Researcher: The target is immunity protein 70 of a polymorphic toxin system from Aureimonas: MIDGRMSLDGTSVEDRIEGSVYRARDEFETLDAIVTNGIRSWQFQGDDLIEFVRRCIYAMVDAGAKPFDGDIGGVAPNFYPTDRWGTTREDIADSLIAEWQRQGGGELPFWSYAFAFVEDYYPDGWPEPRR

The starting design is a 75-residue minibinder: MDKKEKKKEAYFTARLYTKKKGISDDEYDEVKKLAKKVVNGEISPEEAEKIMKGFSPELRKLFFLMVELYRELEK

This is the structural model for those sequences.
Amino acid sequence: MIDGRMSLDGTSVEDRIEGSVYRARDEFETLDAIVTNGIRSWQFQGDDLIEFVRRCIYAMVDAGAKPFDGDIGGVAPNFYPTDRWGTTREDIADSLIAEWQRQGGGELPFWSYAFAFVEDYYPDGWPEPRR
Amino acid sequence: MDKKEKKKEAYFTARLYTKKKGISDDEYDEVKKLAKKVVNGEISPEEAEKIMKGFSPELRKLFFLMVELYRELEK
């Protein structure tokens, strides 16, 4: 249970979870940033770290964000929403957490598993009409 | 020149710089907030300079990058 936990610099875990939604809307959020932040600022490990990551994913999906995929260096579209990990917060979180745990459950490589709002990048919808 | 491409590329560049220089997510978020306040006129450049005196050289460079980013996004 992580409720009420304070970071080393005095930020509540609840504020950081809401911060994931803000970053997803303002720019994009990544699982690598969430995991690193949980480890380094709250010193979460084990089940507490998993709970923190899950709650960030839930908050973002509940707010309307989706996982995004793409190869930043590739040909457009190279940053787009995907249903690859499911469509419900539970399926997305379970799938991503399982992949993360298979990689060791520690810090992730840069640019691992992005989240953003579809309308911020594709105001006319995805896939884009009339290609 | 697409707006979504410019936004994605600019934030990607800032985040990659942050990772390469060992800047924490908390430090990144603080610099981002400061840059937004300067661009929005909520604080003066002189006030920002006082705050930046406590920053490492890497954080000051990130601040400049983020100010340029937000000014471009306002266009």

Where do they meet?

Modeller: The binder's first helix lies against a hydrophobic patch formed by target Phe28, Ile72, Phe79, Phe110, Trp111 and Tyr121. Its second helix faces a charged stretch including target Arg23, Asp26 and Glu27. All structures and binding outcomes here are computed, and none has been checked by experiment.

Researcher: Is the candidate with L16A and D25E a predicted gain, loss or neutral?

Modeller: A loss, with no reliable placement on the target. In the starting design, binder Leu16 rests on target Phe110, while binder Asp25 pairs with target Arg23 and touches Asn37. Alanine may be too short to cover the Phe110 ring, but the two swaps can't be separated.

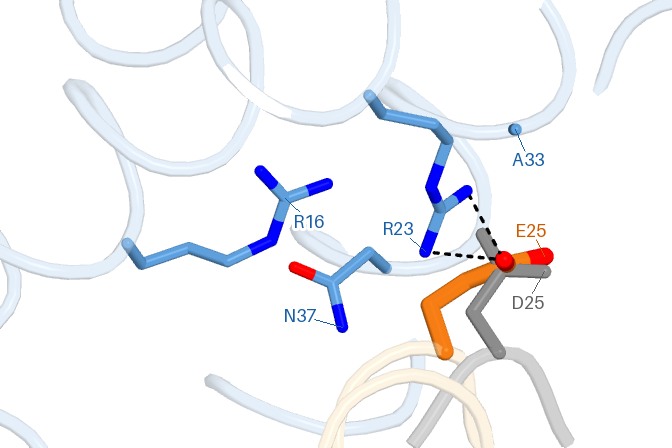
D25E near target Arg16, Arg23, Ala33 and Asn37, with the old side chain gray, the new one orange and target residues blue. Dashes in these pictures mark polar contacts in a single prediction; the text goes by what most predictions agree on, which may be fewer bonds.

Researcher: Do Y11I and K32Q improve predicted binding?

Modeller: No, they bring a large regression and an uncertain pose. Binder Tyr11 lies against target Glu27 and Phe28, and binder Lys32 forms salt bridges with target Asp26 and Glu27. Losing either the broad ring or the positive charge could be responsible.

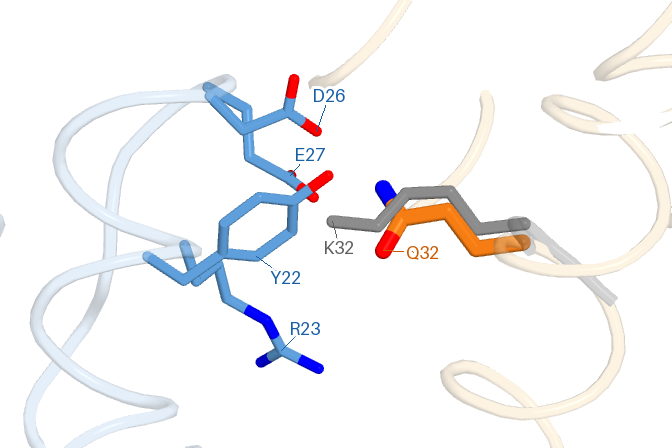
K32Q laid onto the earlier pose, near target Tyr22, Arg23, Asp26 and Glu27.

Researcher: Does Y11F reduce predicted binding?

Modeller: No, it increases it, and this becomes the running best. Binder Phe11 keeps the packing against target Glu27 and Phe28, and binder Tyr70 gains a hydrogen bond to target Asp26. The site seems to suit a ring without a hydroxyl, perhaps because that polar group is costly to bury.

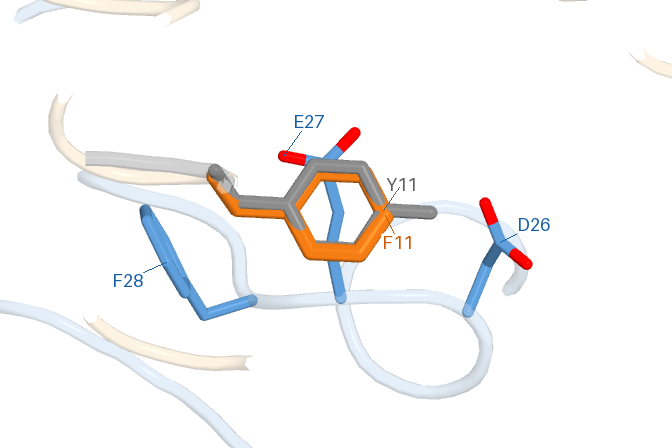
Y11F beside target Asp26, Glu27 and Phe28.

Researcher: What do D25N and K36W do?

Modeller: They sharply weaken predicted binding, leaving no dependable pose. In the running best, binder Asp25 pairs with target Arg16 and Arg23 and hydrogen-bonds to Asn37. Binder Lys36 bonds to target Tyr22 and pairs with Asp26. Each swap removes a complementary charge, and tryptophan also adds bulk, so both are suspects.

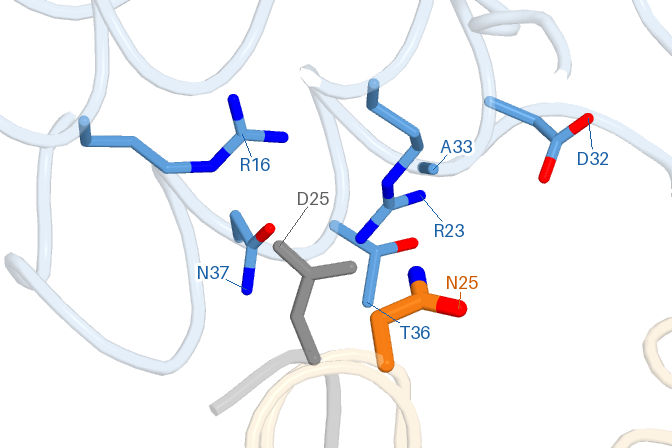
D25N near target Arg16, Arg23 and Asn37.

Researcher: How would you label K4R with S24N?

Modeller: A predicted loss. Arg4, in the binder's first helix, keeps lysine's packing on target Tyr121 and Tyr122 and its salt bridge to Glu128, adding a hydrogen bond to the Tyr121 backbone. Binder loop position 24 has no lasting target contact either way. These contacts don't explain the decline.

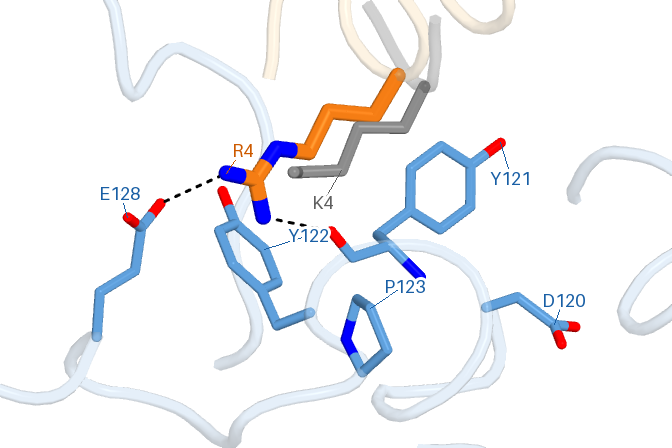
K4R near target Tyr121, Tyr122 and Glu128.

Researcher: Are A10G and K21N an improvement?

Modeller: Yes, a predicted improvement, and both carry forward. Neither of these first-helix positions holds a target contact before or after. Elsewhere, binder Lys7 gains contacts with target Glu27 and the Arg25 backbone, binder Asp26 settles against target Asp9, and binder Lys4 leaves target Tyr122. The effect may be indirect, and neither swap can be credited alone.

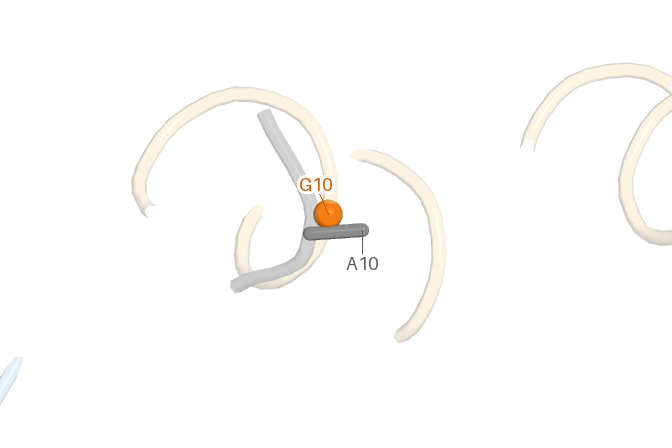
A10G, with no target residue close enough to draw.

Researcher: Does Y70F reduce binding?

Modeller: No, predicted binding holds about level, so the running best stays. Without its hydroxyl, position 70 in the binder's fourth helix loses the hydrogen bond to target Asp26. Binder Lys7 and Lys36 also lose hydrogen bonds, to the target's Arg25 backbone and Tyr22. Those bonds appear dispensable here.

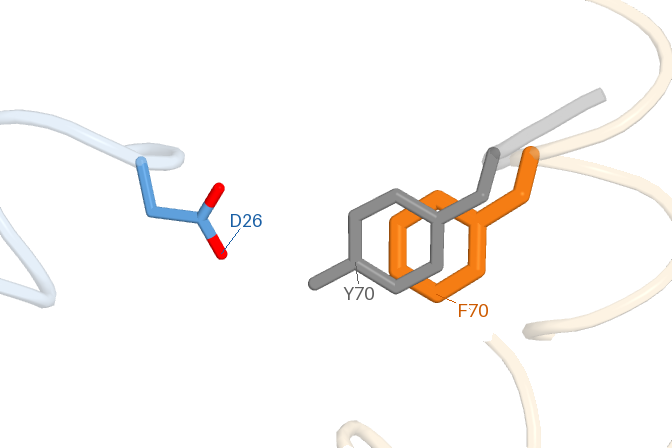
Y70F beside target Asp26.

Researcher: What do K8Q and L16I do to binding?

Modeller: They are predicted to weaken it greatly, and the pose becomes uncertain. Binder Lys8 lies along target Ile72 and Phe79 and hydrogen-bonds to Asn78. Glutamine offers those hydrophobic residues less hydrocarbon, while isoleucine, branching nearer the backbone, may fit target Phe110 less well than binder Leu16 does. Either could matter.

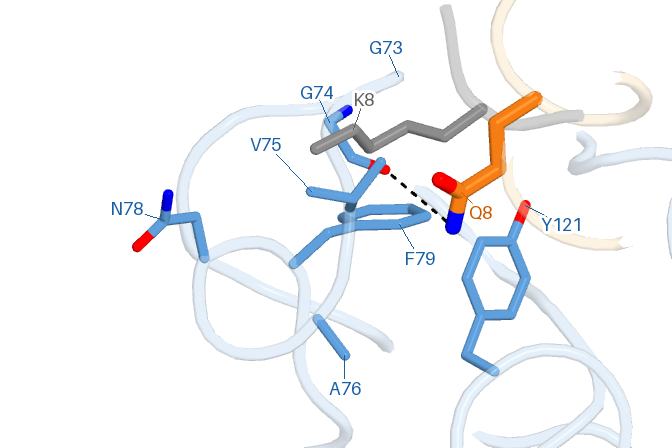
K8Q near target Asn78, Phe79 and Tyr121.

Researcher: Gain, loss or neutral for L16N with D26Q?

Modeller: A large predicted loss, with no trustworthy pose. Binder Asp26 sits against target Asp9, so neutralizing it might ease repulsion. However, asparagine at binder position 16 replaces the hydrophobic partner of target Phe110 with a polar group. I suspect that swap more, though it isn't isolated.

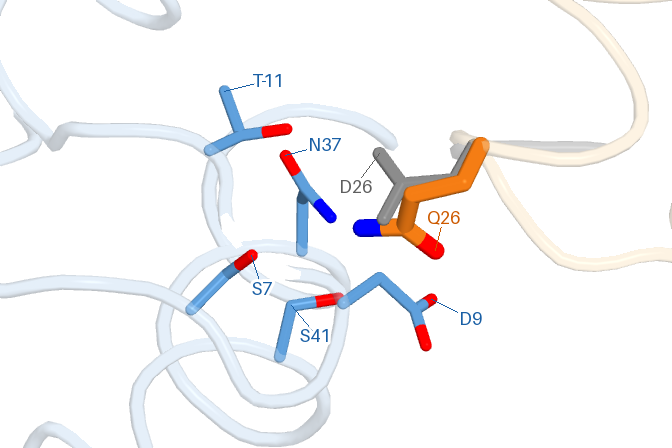
D26Q laid onto the earlier pose, near target Asp9, Asn37 and Ser41.

Researcher: Does D25E with Y70H improve binding?

Modeller: Yes, the prediction improves, and both join the running best. Binder Glu25 gives up aspartate's salt bridge to target Arg16 but keeps those contacts with Arg23 and Asn37, adding a backbone hydrogen bond with Arg23 and packing on Ala33. Binder His70 drops the bond to target Asp26, while binder Asp26 moves from target Asp9 to hydrogen-bond with Ser41. The longer acid may fit better, though the credit is shared. This also makes L16A the likelier cause of the first candidate's loss.

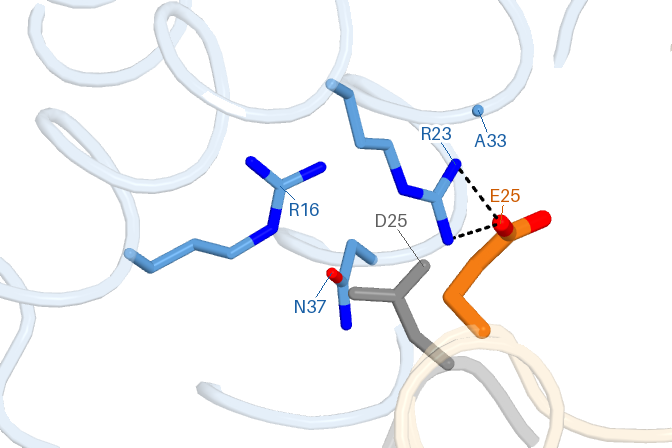
D25E near target Arg16, Arg23, Ala33 and Asn37.

Researcher: Do R15K and D29K reduce binding?

Modeller: Yes, heavily in the prediction, and the binder adopts a different pose. Binder Arg15 pairs with target Glu27 and Glu29, bonds to the Phe28 backbone, and packs against Arg23, Phe28 and Phe110. Lysine keeps only Glu27 and reaches Gly73 instead. Binder Lys29 trades aspartate's salt bridge with target Arg23 for bonds to the backbone of target Arg23, Asp26 and Phe28. Losing arginine's flat, many-bonded head and reversing a charge could both dislodge the binder.

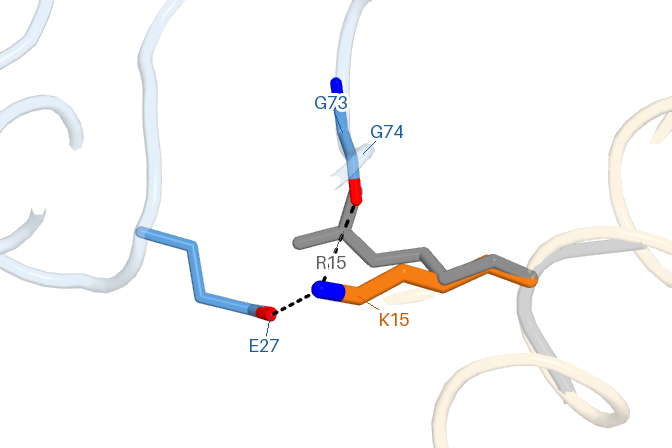
R15K, with the old binder laid onto the new pose, near target Glu27, Gly73 and Gly74.

Researcher: What do F11Y and Y28L do?

Modeller: They weaken predicted binding markedly, and no clear pose emerges. F11Y restores the less favored hydroxyl beside target Glu27 and Phe28. Binder Tyr28, in the second helix, lies against target Arg23 and Glu27 and hydrogen-bonds to Glu27, a bond leucine's side chain cannot make. Both swaps may contribute.

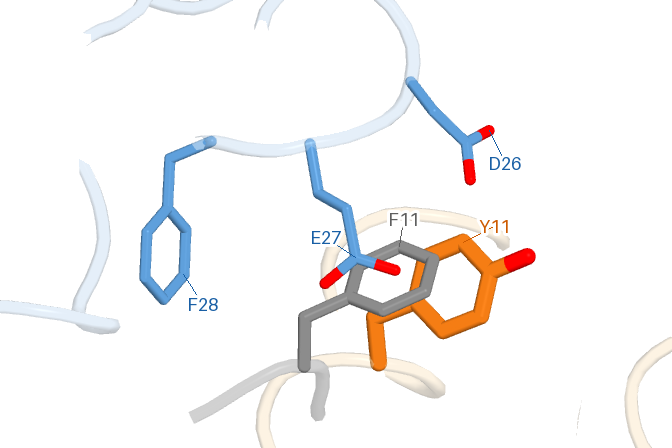
F11Y beside target Asp26, Glu27 and Phe28.

Researcher: Which label fits K32R with K36I?

Modeller: A predicted loss. Binder Arg32 keeps lysine's salt bridge to target Asp26, loses the one to Glu27, and presses against the like-charged Arg23. Binder Ile36 merely touches target Asp26, losing that salt bridge and the bond to Tyr22. Poorer charge pairing is a plausible cause.

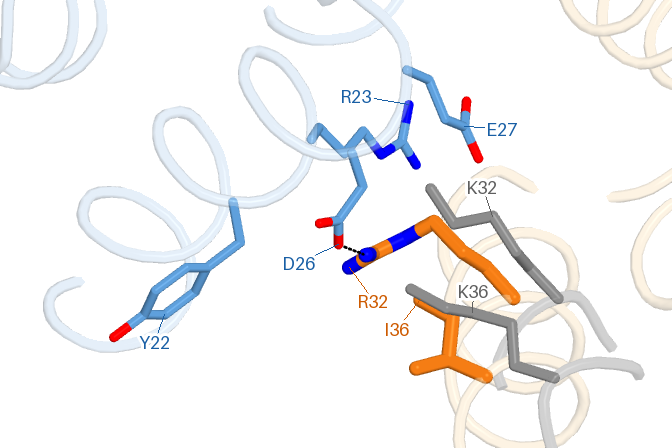
K32R and K36I near target Tyr22, Arg23, Asp26 and Glu27.

Researcher: Are K8L and D29Q an improvement?

Modeller: No, a large predicted regression. Binder Leu8 keeps target Phe79 and gains Tyr121, but loses Ile72 and Asn78. Binder Gln29 still touches target Arg23, without the salt bridge. Binder Lys4 also loses target Glu128, and binder Arg15 its bond to the target's Phe28 backbone. The interface seems to loosen along both helices.

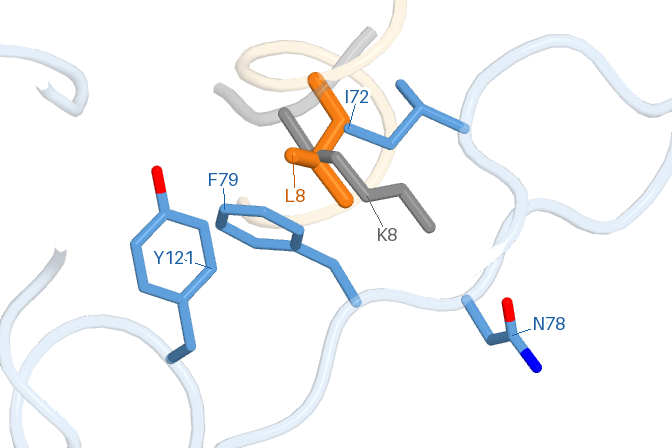
K8L near target Ile72, Asn78, Phe79 and Tyr121.

Researcher: Do E5M and F12L reduce binding?

Modeller: Yes, predicted binding falls steeply, with no settled pose. Binder Glu5 has no regular target partner, whereas binder Phe12 nestles against target Ile72, Phe110 and Trp111. The smaller leucine probably underfills that aromatic site, although E5M can't be cleared.

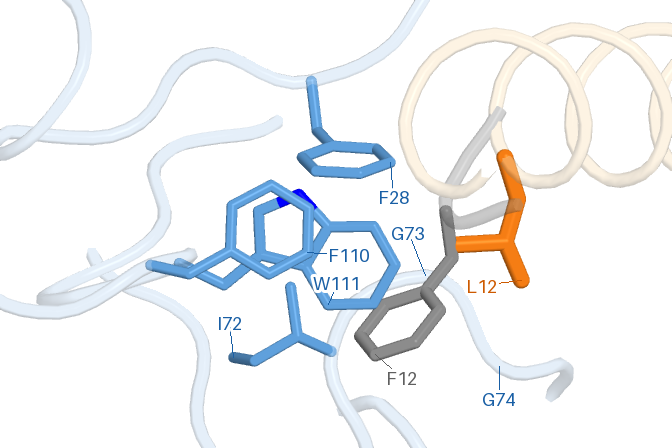
F12L near target Ile72, Phe110 and Trp111.

Researcher: What do K4R and K8I do?

Modeller: They strengthen predicted binding, and both are kept. Binder Arg4 retains target Tyr121 and Glu128, adding Tyr122 and a bond to the Tyr121 backbone. Binder Ile8 gives up the bond to target Asn78 but spans Ile72, Phe79 and Tyr121, whereas leucine missed Ile72. Since K4R also appeared in a losing candidate, that packing is an attractive explanation, but neither swap is seen alone.

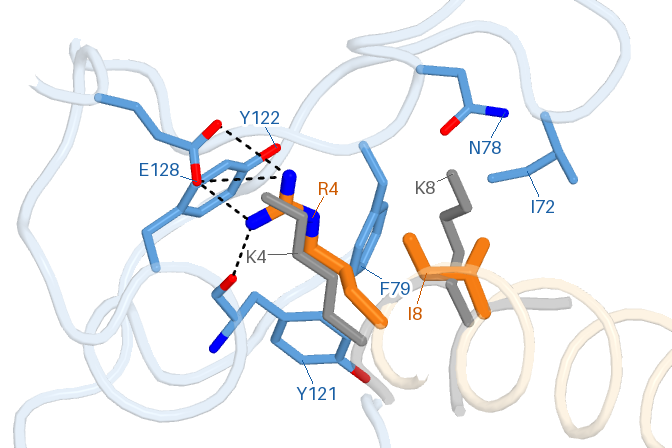
K8I and K4R near target Ile72, Phe79, Tyr121, Tyr122 and Glu128.

Researcher: Which design is best overall?

Modeller: That one, carrying K4R, K8I, A10G, Y11F, K21N, D25E and Y70H. It is predicted to bind far better than the start, with a confidently modelled interface. Its sequence is: MDKREKKIEGFFTARLYTKKNGISEDEYDEVKKLAKKVVNGEISPEEAEKIMKGFSPELRKLFFLMVELHRELEK

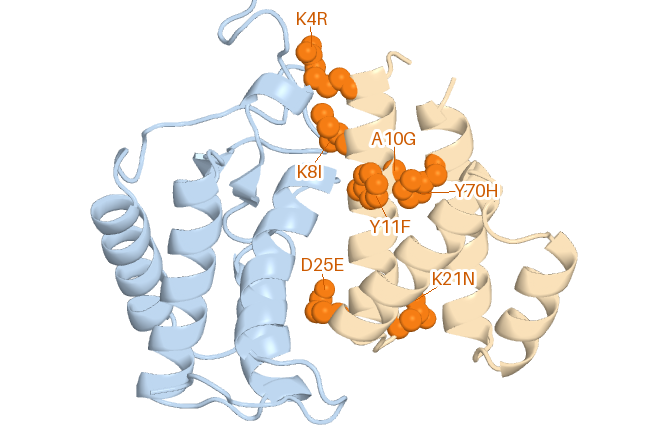
The final complex, with the target pale blue, the binder pale orange and side chains that differ from the start as orange spheres.

Researcher: What does this target want from a binder?

Modeller: On the binder's first helix, the predictions favor hydrophobic side chains of particular shapes: Ile8 across target Ile72, Phe79 and Tyr121, Phe11 against Phe28, Phe12 against Phe110 and Trp111, and Leu16 on Phe110. Binder Arg15 links that patch to target Glu27 and Glu29, and binder Arg4 reaches target Glu128.

On the second helix, they favor matched charges: acids at binder positions 25 and 29 for target Arg23, and lysines at 32 and 36 for target Asp26, with binder Tyr28 bonding to target Glu27.

They disfavor a hydroxyl at binder position 11, replacing Phe12, Arg15, Leu16 or Tyr28, and neutralizing or reversing those paired charges. Apart from position 11, these preferences rest on paired swaps, so each remains an inference.